Biochemist: How does an antibody grip a surface that mixes greasy aromatic rings with charged side chains that are costly to strip of water? The target is a DUF1905 domain-containing protein from Actinomycetes.

Target sequence: MPFHATLVRRPGPGGWVFAPVPGSHAPEVAGPFGRVPVTATVDGHTWATSVWRDREAGWLLPVPARVRRGKDDGDTVIAEVAVDPGRL

Starting antibody Fv: VH: EVQLVQSGAEVKKPGSSVKVSCKASGGSFSEHIISWVRQAPGQGLEWMGGILSLMDKINYAQKFQGRVTITADESTSTAYMELSSLRSEDTAVYYCARAMDNGWYLDIWGQGTLVTVSS VL: NFMLTQPHSVSESPGKTVTISCTRSSGSIGSGFVYWYQQRPGSAPTTVIYRNTNRPSGVPDRFSGSIDSSSNSASLTISGLKTEDEADYYCQSGDNSRFIAVFGGGTKLTVL

Structural biologist: All the structures and outcomes here are computed predictions, not measurements. Numbering runs sequentially along each chain, and binder residues carry a VH or VL label.

Biochemist: Characterise the effect of E to I at VH position 31 with N to F at VH position 102.

Structural biologist: Impaired binding is predicted. The swaps make CDR-H1 and CDR-H3 greasier, but neither the start nor this variant settles reliably on the target, so contacts can't explain it.

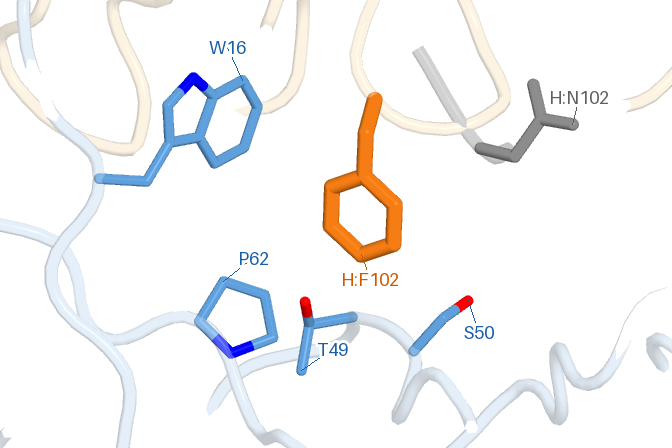
N to F at VH position 102, with the old binder overlaid on the new pose, the old side chain gray, the new one orange, and target W16, T49, S50 and P62 blue. Throughout, dashed lines are the polar contacts of just the one model drawn; only those that persist from model to model count as bonds in the text.

Biochemist: Does L to N at VH position 54, with D to R at VH position 101, make a better binder?

Structural biologist: No, a worse one in the model. CDR-H2 trades a hydrocarbon for an amide, and a CDR-H3 charge turns positive. The pose is still too uncertain to interpret.

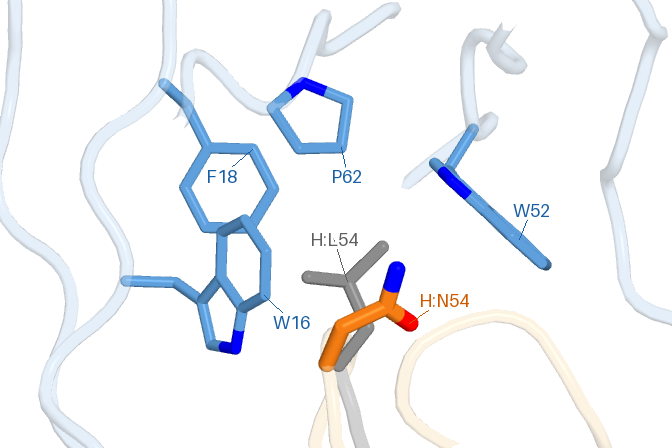
L to N at VH position 54, with target W16, F18, W52 and P62.

Biochemist: Predict the consequence of M to Q at VH position 55.

Structural biologist: Probably weaker engagement. Glutamine is about as long as methionine but more polar, so this CDR-H2 position may prefer a hydrophobic side chain, though there's no dependable pose to check.

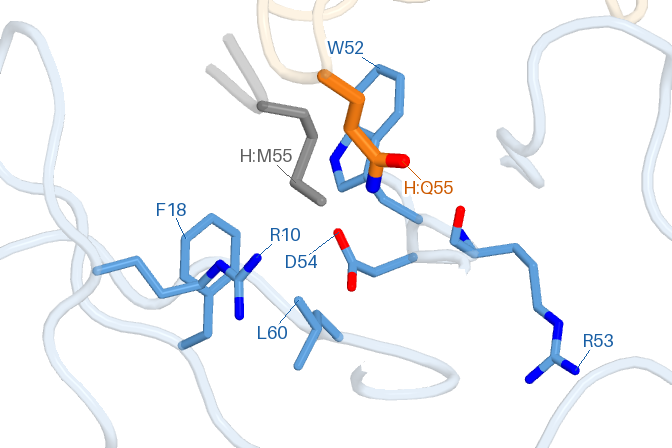
M to Q at VH position 55, with target F18, W52, D54 and L60 among the residues drawn.

Biochemist: Briefly, S to N at VH position 30 and binding?

Structural biologist: Impairs it, by prediction. A larger amide replaces a small hydroxyl in CDR-H1, and the placement remains unresolved. The start is still the best design so far.

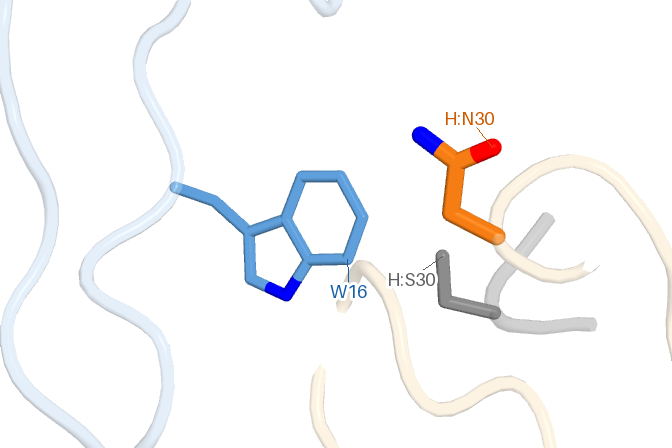
S to N at VH position 30, with target W16.

Biochemist: How would you characterise N to L at VH position 102 with F to N at VL position 99?

Structural biologist: Greatly improved predicted binding, and both swaps carry forward. There is now a credible pose. VH L102 lies against target R87, whose hydrocarbon stem can suit a leucine. In CDR-L3, VL N99 rests on target F33 and hydrogen-bonds to its backbone, which a phenylalanine side chain cannot do. This variant doesn't separate their contributions.

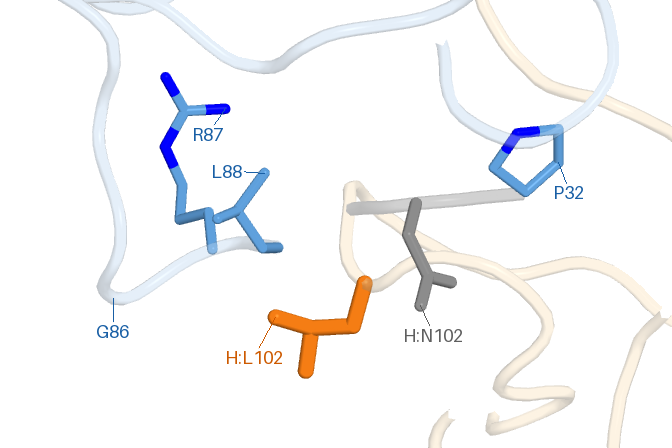
N to L at VH position 102, with target P32, G86, R87 and L88.

Biochemist: Does G to L at VL position 30 make it better?

Structural biologist: No, it's predicted to be much the same. Neither residue makes lasting contact with the target from this part of CDR-L1, and the glycine stays.

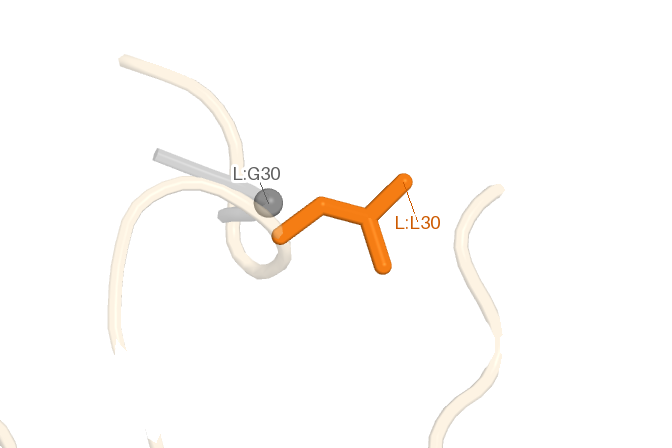
G to L at VL position 30, with no target residue near enough to draw.

Biochemist: What do you predict for G to E at VH position 103 with W to P at VH position 104?

Structural biologist: Probably weaker engagement. VH G103 only grazes target P32, R87 and L88, and glutamate just brushes R87. VH W104 covers target P32 and F33, whereas proline holds no contact, and VH I33 also loses P32. Losing the broad ring could explain it, as could reshaping CDR-H3.

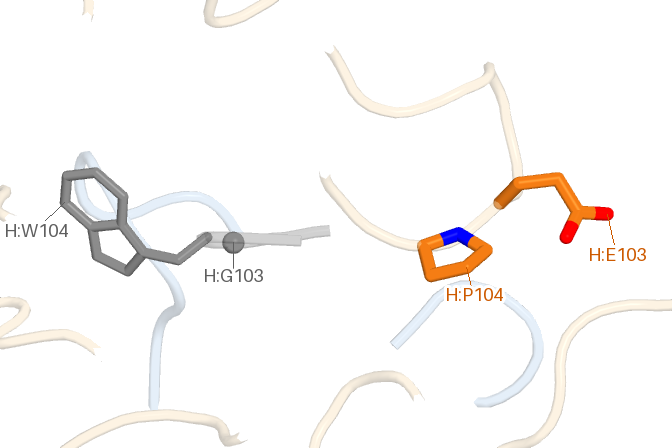
G to E at VH position 103 and W to P at VH position 104, with the old binder overlaid on the new pose and no target residue in drawing range.

Biochemist: In brief, M to S at VH position 100 with L to N at VH position 102?

Structural biologist: No real effect is expected, so neither is kept. Serine preserves methionine's backbone hydrogen bond to target R35. Asparagine still lies against target R87 and adds a backbone-to-backbone bond with it, while the VH G103 backbone gains one to R35. Leucine therefore looks dispensable, hinting that VL N99 matters more in the earlier gain.

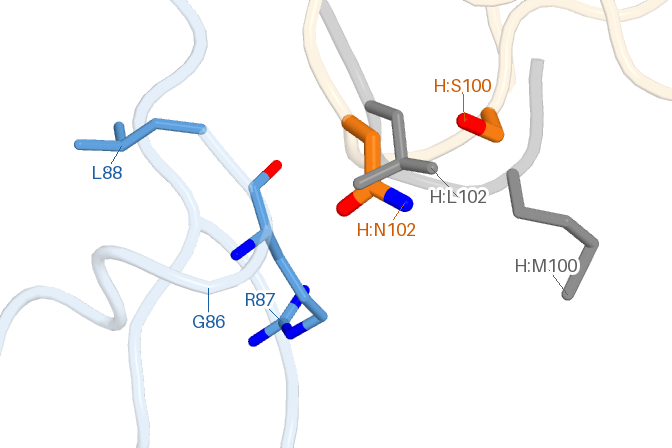
L to N at VH position 102 and M to S at VH position 100, with target G86, R87 and L88.

Biochemist: Characterise L to S at VH position 54.

Structural biologist: Severely impaired binding, the model says. VH L54 nestles among target W16, F18, W52 and P62, and with serine the binder has no trustworthy placement. A small polar group presumably can't fill that hydrophobic patch, which also fits the poorer showing of the variant with asparagine here. Leucine stays.

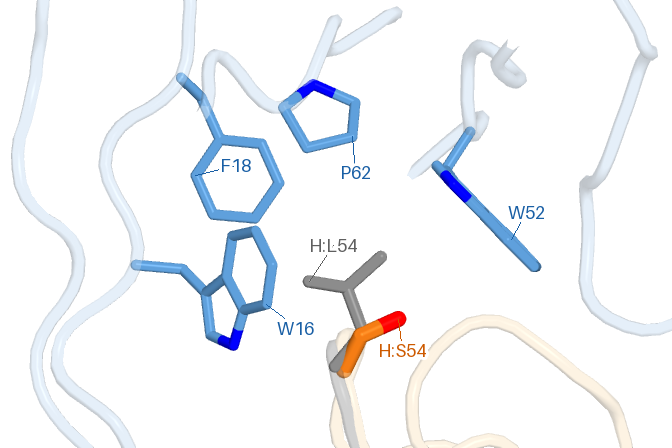
L to S at VH position 54, overlaid on the earlier design's pose, with target W16, F18, W52 and P62.

Biochemist: Do I to V at VH position 33 and L to D at VH position 102 make a better binder?

Structural biologist: No, predicted binding is about level, and neither is kept. In CDR-H1, valine retains target F33 but loses P32. Aspartate gives up leucine's contact with target R87 and only skims P32 and R35. Elsewhere, VH M55 loses target D54 and L60, and VH K57 loses target F33. New hydrogen bonds may compensate, from VH E74 to target W16 and from the VH D101 backbone to target R35.

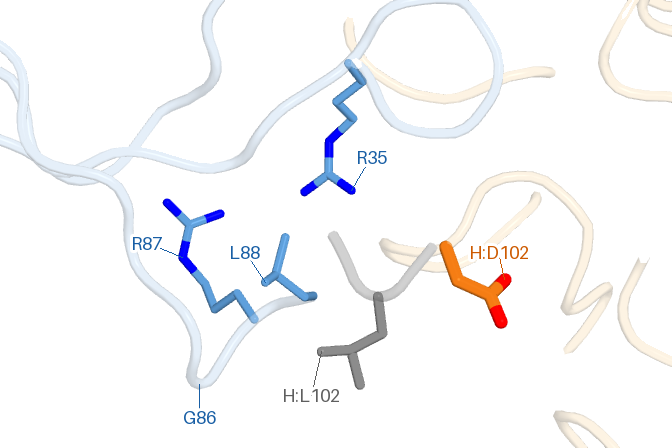
L to D at VH position 102, with target R35, G86, R87 and L88.

Biochemist: Predict what M to G at VH position 100 does.

Structural biologist: Probably stronger engagement, making this the best design so far. Both residues bond to target R35 through the backbone, so the contacts don't explain the gain. Glycine may allow CDR-H3 a shape less accessible to methionine or serine.

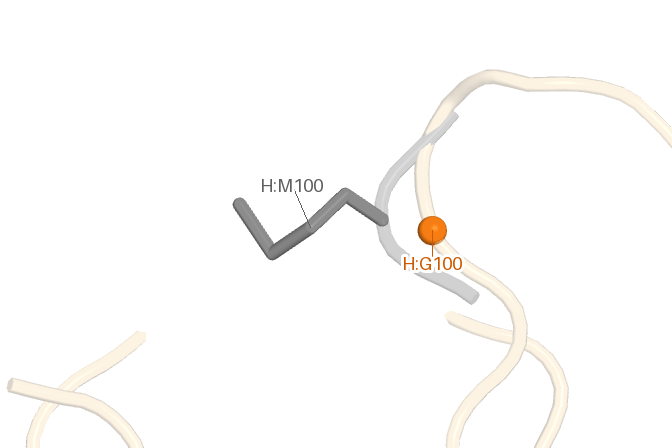
M to G at VH position 100, with no target residue close enough to show.

Biochemist: Briefly, S to A at VH position 30 with A to L at VH position 99?

Structural biologist: They improve predicted binding, and both carry forward. VH A30 sits against target W16, as serine does. VH L99 reaches target P32, where alanine has no stable contact, and VH I33 picks up target W52. Added hydrophobic contact is a plausible reason, though neither swap can take sole credit.

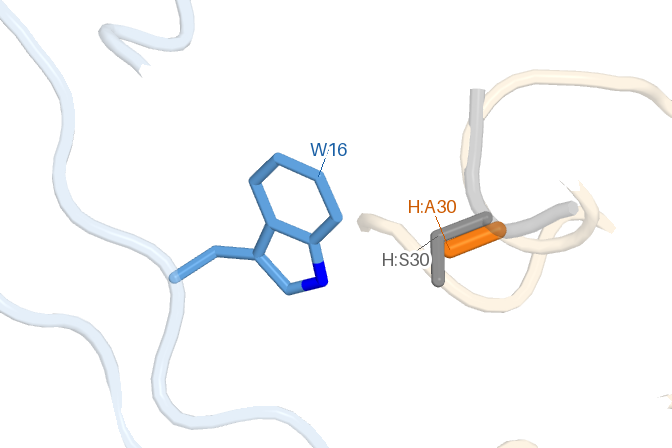
S to A at VH position 30, with target W16.

Biochemist: Characterise K to E at VH position 57 with D to K at VH position 101.

Structural biologist: Sharply impaired binding is predicted, so both are dropped. VH K57 forms a salt bridge with target D54, while glutamate pairs with target R55 instead and touches F33. VH D101 bridges target R35 and R87, but lysine scarcely meets them, presumably because like charges repel. VH I33 also loses target W52.

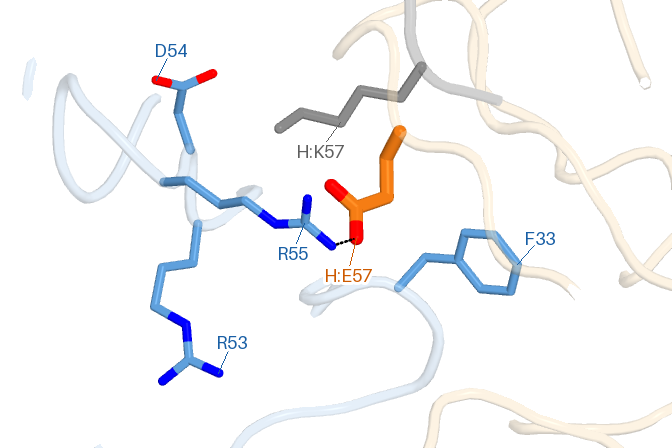
K to E at VH position 57, with target F33, R53, D54 and R55.

Biochemist: Does N to D at VL position 99 make it better?

Structural biologist: No, it's about the same in the model, so asparagine stays. The similarly shaped aspartate still rests on target F33 and bonds to its backbone. The salt bridge from VH K57 to target D54 disappears without evident cost, suggesting that it contributes little.

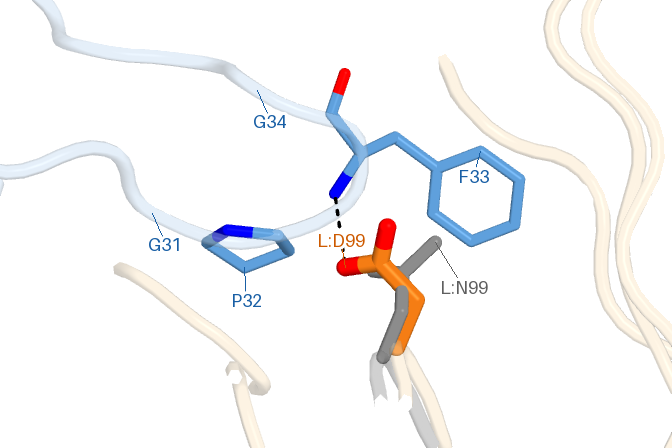
N to D at VL position 99, with target G31, P32, F33 and G34.

Biochemist: Predict the consequence of K to V at VH position 57 with W to V at VH position 104.

Structural biologist: Probably much weaker engagement. VH V57 touches target F33 instead of pairing with D54, and VH V104 meets target R87 instead of P32. In CDR-H3, VH L99 also loses P32, VH G100 its bond to target R35, and VH D101 its bridge to R87. New contacts from VH E74 to target P13, and from VL R51 to target R87 and L88, apparently can't compensate. The tryptophan may brace the loop, but it is never swapped alone.

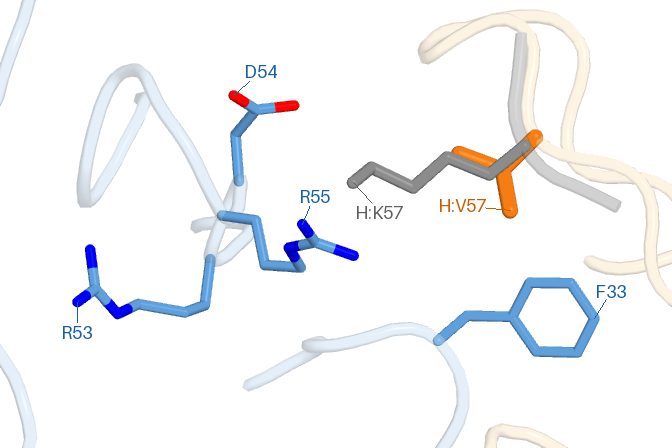
K to V at VH position 57, with target F33, R53, D54 and R55.

Biochemist: Which design is best overall?

Structural biologist: The one combining VH A30, L99, G100 and L102 with VL N99. It has a confidently modelled interface and is predicted to bind far better than the start.

Its sequence: VH: EVQLVQSGAEVKKPGSSVKVSCKASGGSFAEHIISWVRQAPGQGLEWMGGILSLMDKINYAQKFQGRVTITADESTSTAYMELSSLRSEDTAVYYCARLGDLGWYLDIWGQGTLVTVSS VL: NFMLTQPHSVSESPGKTVTISCTRSSGSIGSGFVYWYQQRPGSAPTTVIYRNTNRPSGVPDRFSGSIDSSSNSASLTISGLKTEDEADYYCQSGDNSRNIAVFGGGTKLTVL

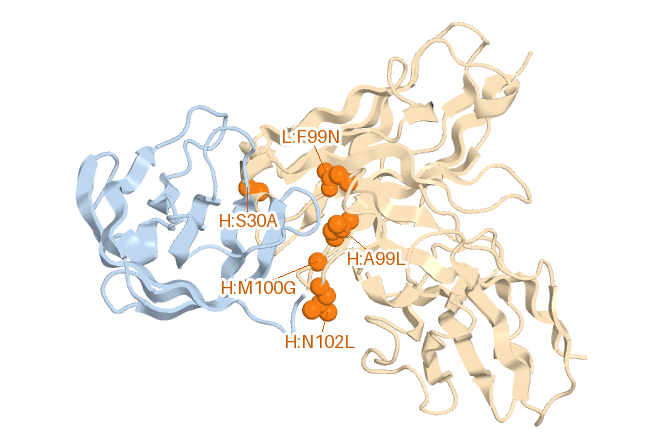
The whole final complex, with the target pale blue, the binder pale orange and the side chains that differ from the start as orange spheres.

Biochemist: So what does this target want from a binder?

Structural biologist: The predictions favor hydrophobic cover for its rings. VH L54 is the clearest case, against target W16, F18, W52 and P62, with VH M55 alongside. VH I33 and L52 cover target F33 and W52, VH L99 and W104 meet target P32, and a small residue at VH position 30 suits target W16.

Around that core, they favor an acid at VH position 101 facing target R35 and R87, glycine at VH position 100, and asparagine or aspartate at VL position 99 for the backbone of target F33. VL R51 bonds to the backbone of the target's tail, while VH position 102 appears tolerant.

They argue against polar residues at VH positions 54 and 55. On the less direct evidence of paired swaps, they also disfavor a positive charge at VH position 101 and losing the large ring of VH W104.